# Nanobody mutations at a ferredoxin domain surface

A threonine sat at the end of a loop, just before the first turn of a helix, on the surface of a (2Fe-2S) ferredoxin domain-containing protein. That protein was the target for the series of designs below, all variants of a 121-residue nanobody. Every structure and every effect on binding described here came from a prediction model, and none from a laboratory measurement.

Target sequence: MSEKPIKRVKADWAEVVLVCRKCSKKLKGGFGENGDQKLAKALRRALGAKGAGRKAASGVIEVDCLDVCPKGAVVAVRASAPGDWAVVPRGATISAVIESLGLAER

Starting nanobody: QVQLVESGGGVVQPGRSLRLSCAASGFTDDGIEMGWYRQAPGKQRELVASIFIQGGITYYADSVKGRFTISRDNSKNTMYLQMNSLKPEDTAVYYCAKLFYSKSIGLYSVWGQGTQVTVSS

Folding the sequences together gives this model.
């Protein structure tokens, strides 16, 4: 009897941001310069992660409901501080999101 | 290189107003946002207000909503913070910052030197 090995894939991610999918669907946008982007999309663009996959410096992942369900806002979590959840209101600027999540600027 | 210079700080009594200015010089075409941050003694720097350079959508910290207003004058490359109904808790060094993106660096900010605001009787 043999076990299948656990293989490894290299990724450049130094940070991961988790964004509630259900919150994002409820807002139907609300972020970005024109207020028409989902939070995850706005963050990927700001962090240079759009289209980069595992080669990006940061990953932004939408996740299943985090069971907070805030009105007019989106729950986000910086994975390196998993106990400290941000409730990001509609219309927050990129600077406000970075500040709220404690994301490092380069 | 971009340089930011704050002005308009000072000592005022509670309930009074101040208007801070942030003048930008140098090459400024590629910024995303401008913002005001503050740092009180013994505390971490916090975002007070920010504004997208394109579109002009604003954000305010809860502690200043309804009292502070951020604005920009594109023709002068200047950002303002109108601070009304000042409280002792607003005492801090106020910094302006401009947020940029570049392919080589990623997301980064350029900071001013800061201007002191003191609210005391």
């Amino acid at each position: 009897m043999s076990e299948k090995p656990i293989k490894r894939v290299k990724a450049d991610w130094a940070e991961v941001v988790l964004v509630c999918r259900k919150c994002s669907k409820k807002l139907k946008g609300g972020f970005g310069e024109n207020g028409d982007q989902k939070l995850a999309k706005a963050l990927r663009r700001a962090l240079g992660a759009k289209g980069a996959g595992r080669k990006a410096a940061s990953g932004v992942i939408e996740v299943d409901c985090l069971d907070v369900c805030p009105k007019g806002a989106v729950v986000a979590v910086r994975a390196s501080a998993p106990g400290d959840w941000a409730v990001v209101p509609r219309g927050a600027t990129i600077s406000a999101v970075i500040e709220s999540l404690g994301l490092a600027e380069r | 290189q971009v340089q930011l210079v704050e002005s308009g700080g000072g000592v005022v009594q509670p309930g009074r107003s101040l208007r801070l200015s942030c003048a930008a010089s140098g090459f400024t075409d590629d910024g995303i946002e401008m913002g005001w941050y503050r740092q009180a003694p013994g505390k971490q720097r916090e975002l007070v207000a920010s504004i997208f350079i394109q579109g002009g959508i604003t954000y305010y910290a809860d502690s200043v909503k309804g009292r502070f207003t951020i604005s920009r004058d594109n023709s002068k490359n200047t950002m303002y913070l109108q601070m009304n109904s000042l409280k002792p808790e607003d005492t801090a060094v106020y910094y302006c910052a401009k947020l940029f993106y570049s392919k080589s660096i990623g997301l980064y900010s350029v900071w001013g030197q800061g201007t002191q605001v003191t609210v005391s009787s």

Residues are numbered sequentially along each chain, without an antibody numbering scheme. The threonine was target Thr93, and the helix after it carried Ile94, Ser95, Ala96, Ile98 and Glu99. In the starting model, the nanobody's first two binding loops, CDR1 and CDR2, gathered around this junction, with CDR2 also reaching the target loop from Gly32 to Asn34. The third loop, CDR3, touched target Ile94, Ile98 and Gly48, while the binder's framework residue Leu47 lay against the helix.

Each design was made from, and compared with, the best sequence up to that point, called the parent sequence.

1. Glutamine in place of binder Ser50 reduced predicted affinity for the target. The serine, in CDR2, had rested against target Thr93 and hydrogen bonded to it. With glutamine, the model could not place the binder reliably. Glutamine can form hydrogen bonds too, but it was probably too long for a partner so close.

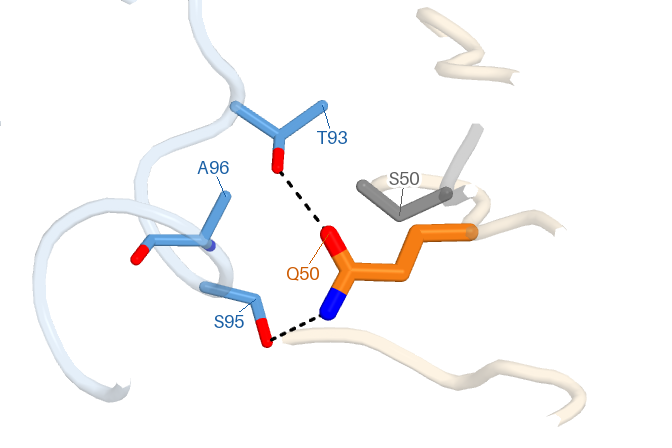
Glutamine in place of binder Ser50 near target Thr93, Ser95 and Ala96, with the old side chain gray, the new one orange and target residues blue. Dashes in these pictures mark polar contacts in a single prediction; the description keeps to bonds found in a majority of the models.

2. Arginine in place of binder Tyr59 left the modelled hold on the target looser than that of the parent sequence. This CDR2 tyrosine had lain against target Thr93 and Ala96, and the variant had no dependable binding position. A flexible, charged chain may be a poor substitute for a flat ring over these small, uncharged residues.

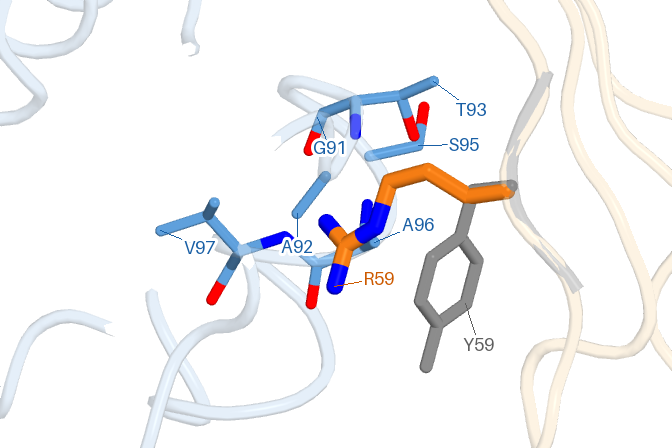
Arginine in place of binder Tyr59, overlaid on the parent pose beside target Thr93 and Ala96.

3. Bearing asparagine in place of Leu107, the binder was predicted to bind less strongly. The leucine had given CDR3 a hydrophobic contact with target Ile98. No clear arrangement emerged for the variant, and a likely reason is that a short polar amide offers little to a nonpolar surface.

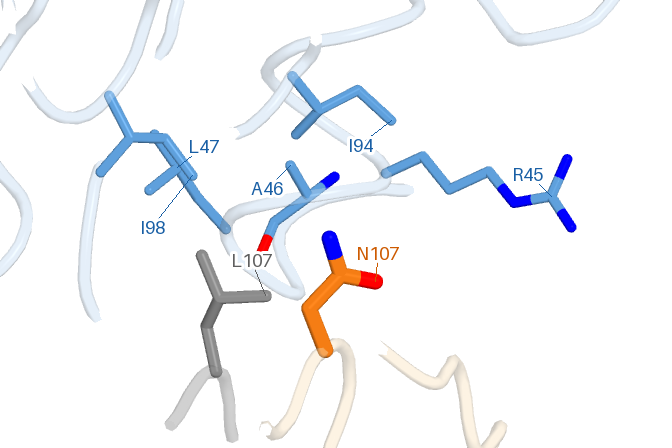
Asparagine in place of binder Leu107, with target Ala46, Ile94 and Ile98.

4. Four binder mutations came together: arginine in place of Glu33, tyrosine in place of Gln54, serine in place of Ile105 and alanine in place of Leu107. The model suggested lower affinity than before, and it left the complex uncertain. Binder Glu33, in CDR1, had hydrogen bonded to the backbone of target Ile94 and Ser95 and to the Ser95 side chain. Gln54 had touched the target's own Glu33, Ile105 had grazed target Arg106, and Leu107 had met target Ile98. Reversing a charge and trimming hydrophobic side chains could both have hurt, but their effects could not be separated.

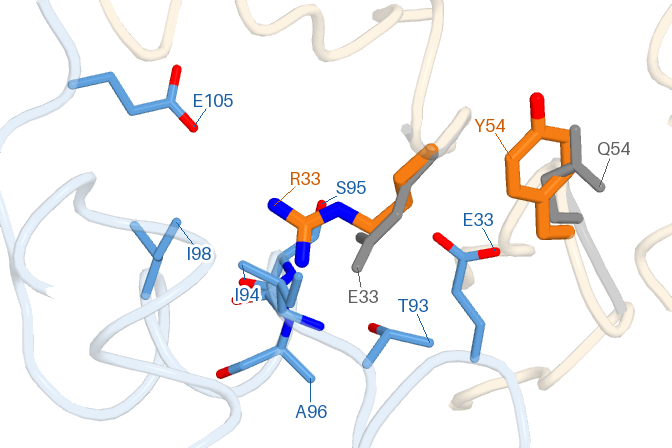
Arginine in place of binder Glu33 and tyrosine in place of Gln54, overlaid on the parent pose near target Glu33 and Thr93 to Ala96.

5. Here phenylalanine in place of binder Tyr59 lowered predicted binding. The mutation kept the ring that had covered target Thr93 and Ala96 and removed only its hydroxyl, yet the binder no longer settled into a definite position. The tyrosine had shown no hydrogen bond to the target, so the contacts did not explain this loss.

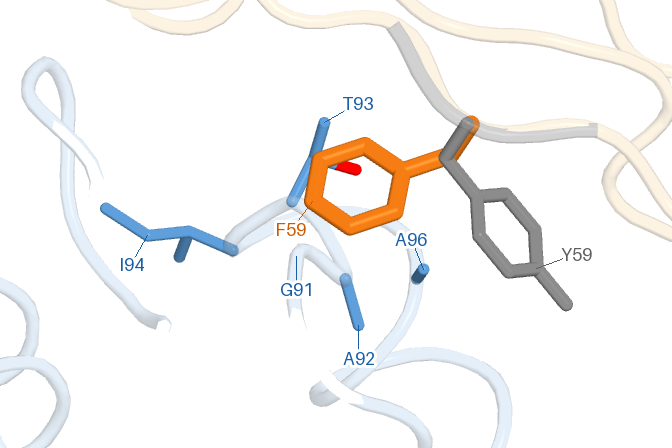
Phenylalanine in place of binder Tyr59, overlaid on the parent pose with target Thr93 and Ala96.

6. Putting glutamine in place of binder Glu33 reduced computed affinity. The two side chains have nearly the same shape, but the model could not dock the glutamine variant with any certainty. Backbone NH groups in a helix's first turn lack partners within the helix and suit a negatively charged acceptor. Glutamate appeared to fill that role at target Ile94 and Ser95 better than a neutral amide could.

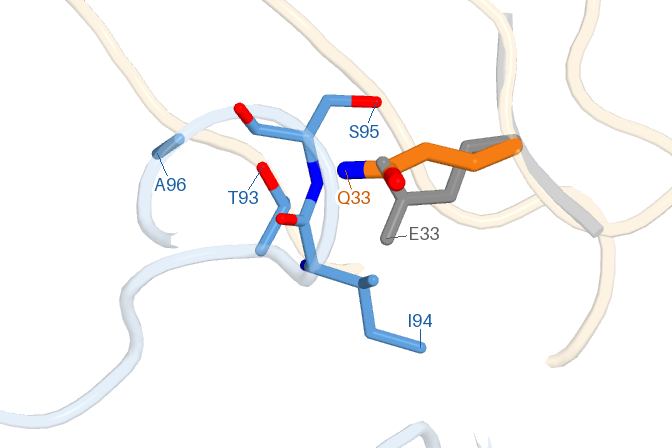
Glutamine in place of binder Glu33, overlaid on the parent pose with target Thr93 to Ala96.

7. This design put valine in place of binder Glu33, tyrosine in place of Gln54, arginine in place of Leu99 and glutamine in place of Tyr108. Together they loosened the predicted hold on the target, leaving no trustworthy pose. Valine could not supply the glutamate's hydrogen bonds, and arginine brought a charge to where Leu99 of CDR3 had met target Ile94. Either could account for the loss, although the changes at Gln54, beside target Glu33, and at the peripheral Tyr108 may also have contributed.

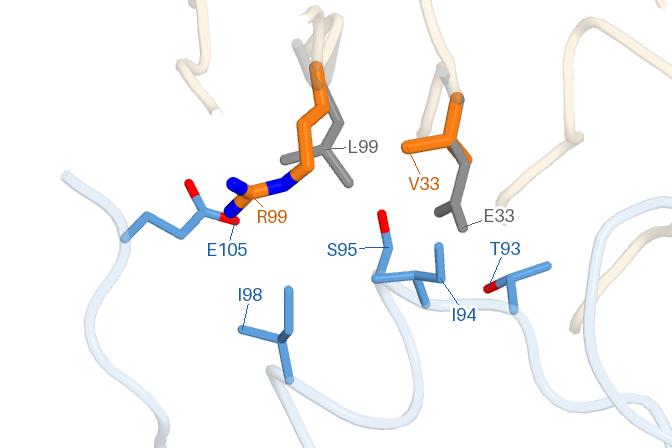
Valine in place of binder Glu33 and arginine in place of Leu99, overlaid on the parent pose near target Ile94, Ser95 and Ile98.

8. With isoleucine in place of Phe52, the binder was expected to bind less strongly. The CDR2 phenylalanine had bridged two parts of the target, touching Gly32 and Glu33 as well as Thr93 and Ile94. The variant's placement was unresolved, perhaps because a smaller, branched side chain could not span the same gap.

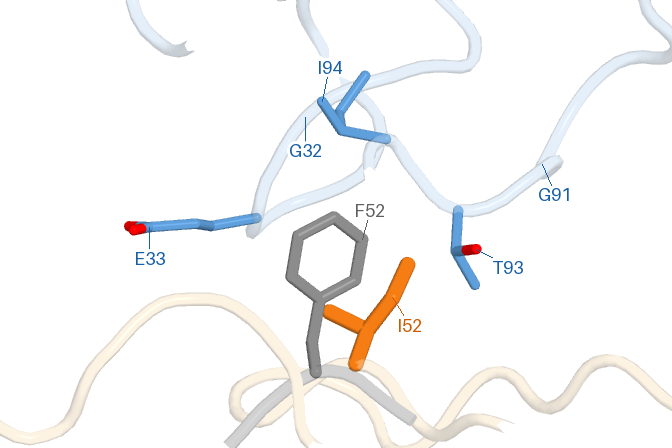
Isoleucine in place of binder Phe52, with target Gly32, Glu33, Thr93 and Ile94.

9. The model suggested that isoleucine in place of binder Leu107 left affinity far higher than before. Whereas leucine had touched target Ile98, isoleucine sat against target Ala46 and Ile94, and its backbone hydrogen bonded to the backbone of Ala46. Isoleucine branches closer to the main chain, which may have nudged CDR3 into this arrangement, although a backbone bond does not itself require that side chain. This design became the parent sequence.

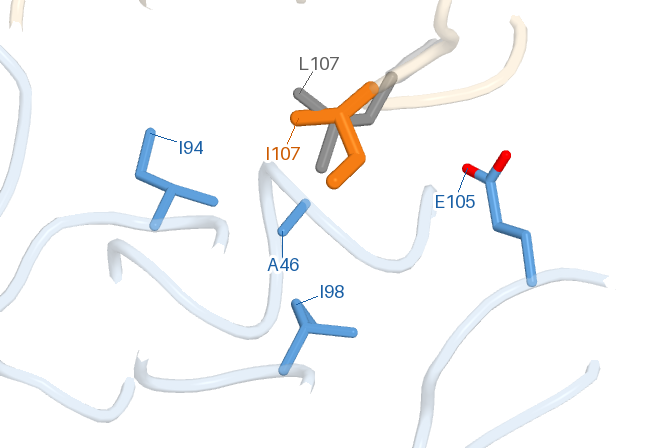
Isoleucine in place of binder Leu107, with the earlier binder overlaid on the new pose near target Ala46, Ile94 and Ile98.

10. Here glycine in place of binder Ile57 raised predicted binding. In the parent sequence, this CDR2 isoleucine had only brushed target Gly91 and Thr93, and glycine made similarly faint contact with Thr93. Elsewhere, binder Ser50 gained a hydrogen bond to target Ser95. Removing a bulky, little-used side chain may have let the loop seat itself better. The mutation was carried forward.

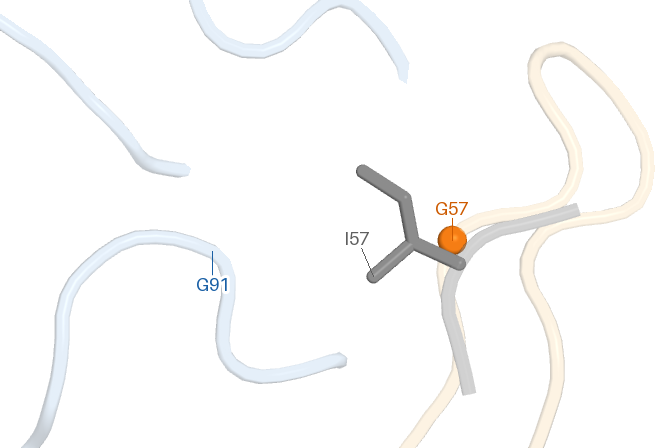
Glycine in place of binder Ile57, beside target Gly91.

11. Serine in place of binder Tyr59 sharply reduced predicted affinity, and the model found no convincing complex. Serine kept a hydroxyl but lacked the ring that had reached target Thr93 and Ala96. Taken with design 5, this suggested that neither a ring nor a hydroxyl alone could stand in for tyrosine.

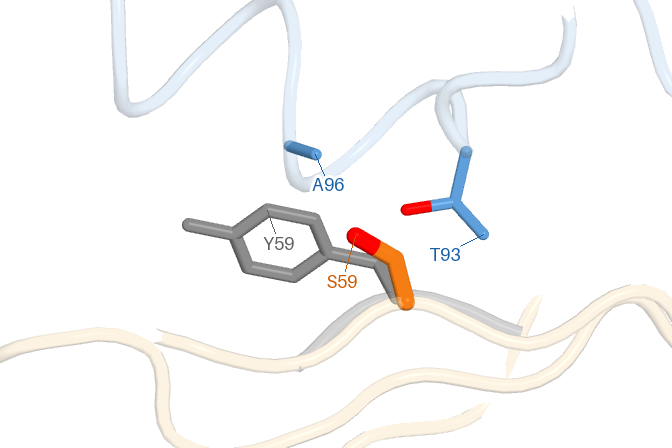
Serine in place of binder Tyr59, overlaid on the parent pose with target Thr93 and Ala96.

12. Threonine in place of both Glu33 and Ser50, serine in place of Thr58 and glycine in place of Tyr59 left the binder's modelled hold much looser. Thr58 had scarcely reached the target, but the other three had surrounded target Thr93, with Glu33 and Ser50 also hydrogen bonding to target Ser95. The variant had no reliable pose, plausibly because so much of that cluster changed at once.

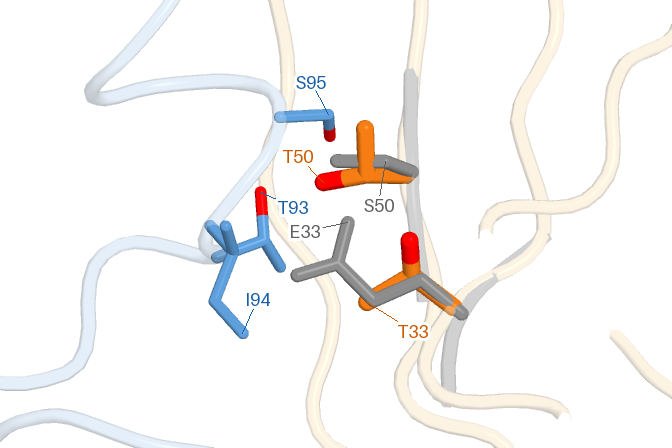
Threonine in place of binder Glu33 and Ser50, overlaid on the parent pose with target Thr93, Ile94 and Ser95.

13. Bearing tryptophan in place of Gly106, the binder was predicted to bind far less strongly. The CDR3 glycine had skimmed target Arg45, Ala46 and Gly48, and the tryptophan packed against target Leu47. However, binder Ile32 lost its contact with target Glu33, while target Ser95 lost both its hydrogen bond to binder Ser50 and its contact with binder Leu99. The large ring seemed to gain a local contact by shifting the rest of the interface.

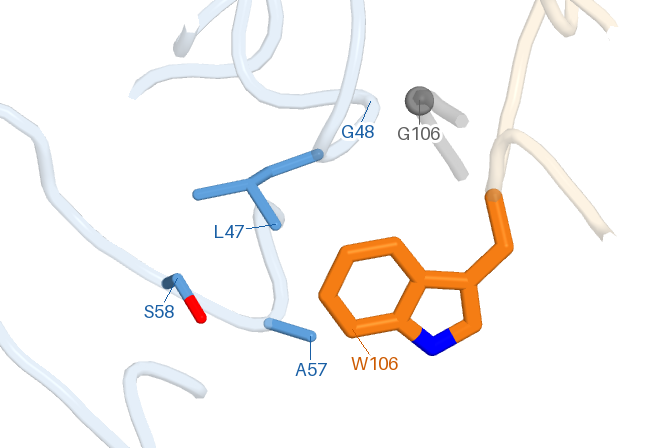
Tryptophan in place of binder Gly106, with the earlier binder overlaid on the new pose near target Leu47 and Gly48.

14. This design put tyrosine in place of binder Phe52, isoleucine in place of Tyr101, arginine in place of Lys103 and leucine in place of Ile107. The model suggested higher affinity than before. Tyr52 kept most of the phenylalanine's packing and added hydrogen bonds to the backbone of target Ala92 and Ile94. Position 101 still touched target Arg45, and position 103 still made no consistent contact. Leu107 retained the isoleucine's contacts, including the backbone bond to target Ala46, so that arrangement did not need isoleucine here. The new hydroxyl was a plausible source of the gain, but no design isolated it. All four mutations passed into the parent sequence.

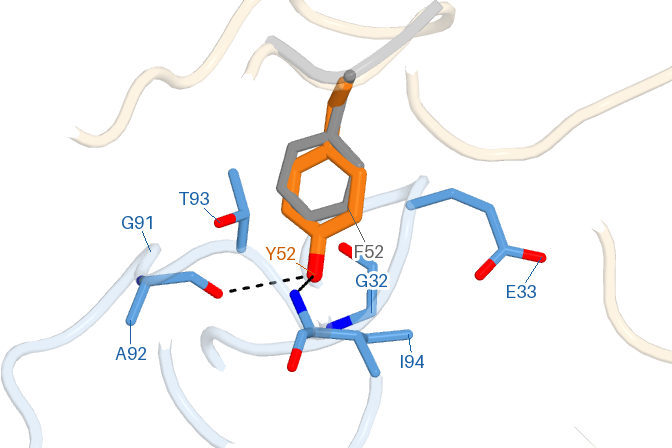
Tyrosine in place of binder Phe52, with target Gly32, Glu33 and Gly91 to Ile94.

15. Here arginine in place of binder Tyr52 lowered computed binding. Arginine hydrogen bonded to the backbone of target Gly32, Gly91 and Ala92 and still lay against target Glu33, but it gave up the tyrosine's contacts with target Thr93 and Ile94. Polar bonds from a flexible chain apparently did not make up for a well-fitted ring.

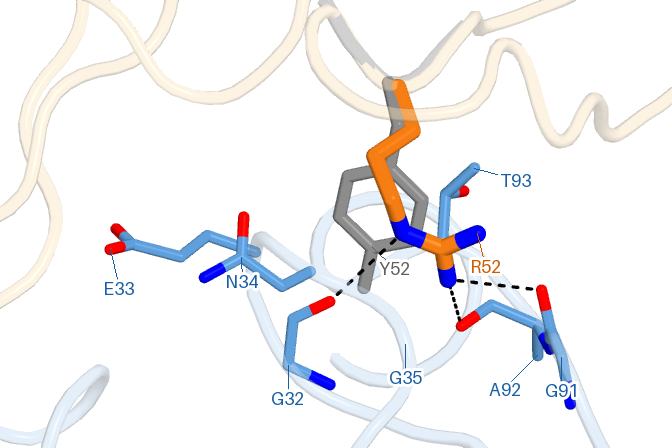
Arginine in place of binder Tyr52, with target Gly32, Glu33, Gly91 and Ala92.

16. Aspartate in place of binder Glu33, alanine in place of Tyr52, valine in place of Ile101 and isoleucine in place of Leu107 greatly reduced predicted affinity. The binder's position became uncertain. Aspartate kept the charge but may have been too short to reach target Ile94 and Ser95, alanine removed the bridging ring, and valine offered less surface to target Arg45. Isoleucine at 107 had been favorable earlier, making it a less likely cause, though no single mutation could be blamed.

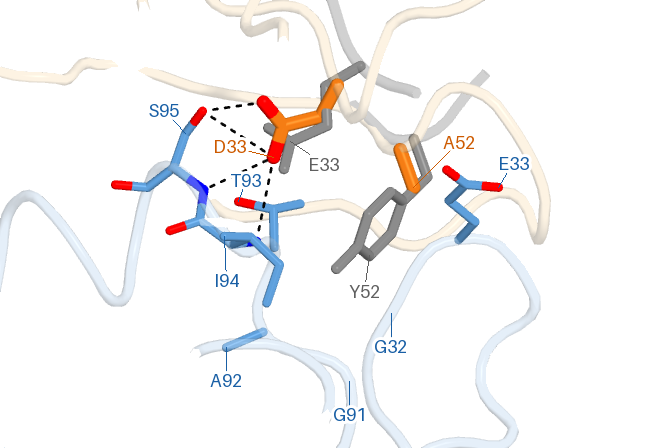
Aspartate in place of binder Glu33 and alanine in place of Tyr52, with target Gly32, Glu33 and Gly91 to Ser95.

17. Tyrosine in place of binder Glu33, histidine in place of Ser50, phenylalanine in place of Tyr52 and tyrosine in place of Gln54 left the predicted hold far looser, with no well-defined complex. Gln54 had been only marginally in touch with target Glu33 and Asn34, but the other three had all hydrogen bonded to the stretch from target Ala92 to Ser95. Together, the mutations probably crowded this site and dismantled its polar network.

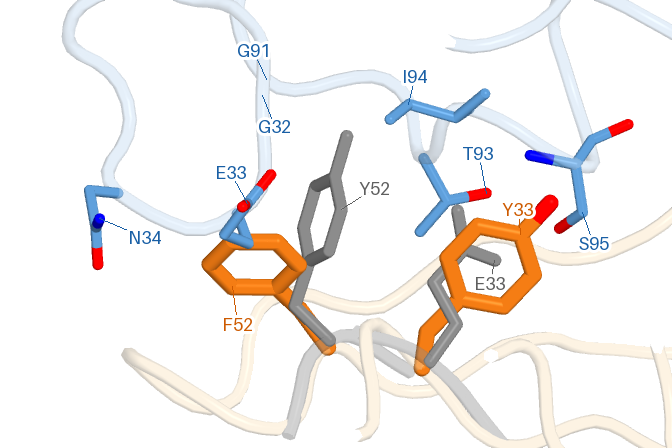
Phenylalanine in place of binder Tyr52 and tyrosine in place of Glu33, overlaid on the parent pose near target Gly32, Glu33 and Thr93 to Ser95.

The best sequence overall was design 14, which ranked far above the start and had a confidently predicted interface. It differed from the starting nanobody by Tyr52, Gly57, Ile101 and Arg103, position 107 having returned to leucine.

Final nanobody: QVQLVESGGGVVQPGRSLRLSCAASGFTDDGIEMGWYRQAPGKQRELVASIYIQGGGTYYADSVKGRFTISRDNSKNTMYLQMNSLKPEDTAVYYCAKLFISRSIGLYSVWGQGTQVTVSS

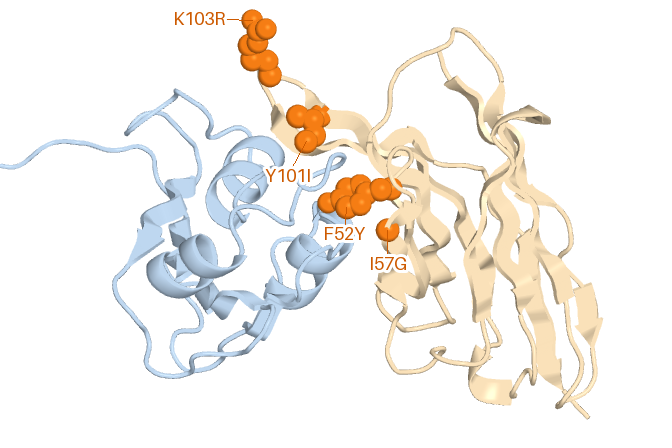
The whole final complex, with the target pale blue, the binder pale orange and side chains that differ from the start shown as orange spheres.

Against this target, the predictions favored a binder that satisfied the polar groups around target Thr93, Ile94 and Ser95. That meant glutamate at binder position 33 to cap the helix, a small serine at 50 and tyrosine at 59. They also favored an aromatic ring at 52 to bridge to target Gly32 and Glu33, with tyrosine in the best design.

Around that core, the predictions favored leucine or isoleucine at binder position 107, seated against target Ala46 and Ile94 with a backbone bond to Ala46, and glycine over isoleucine at 57. Binder Ile32, Leu47, Leu99 and Ile101 supplied further packing, though none was tested alone. The changes to avoid, by the same predictions, were removing the charge at 33, enlarging 50, losing the ring at 52, replacing the tyrosine at 59, adding a bulky ring at 106 and making 107 polar.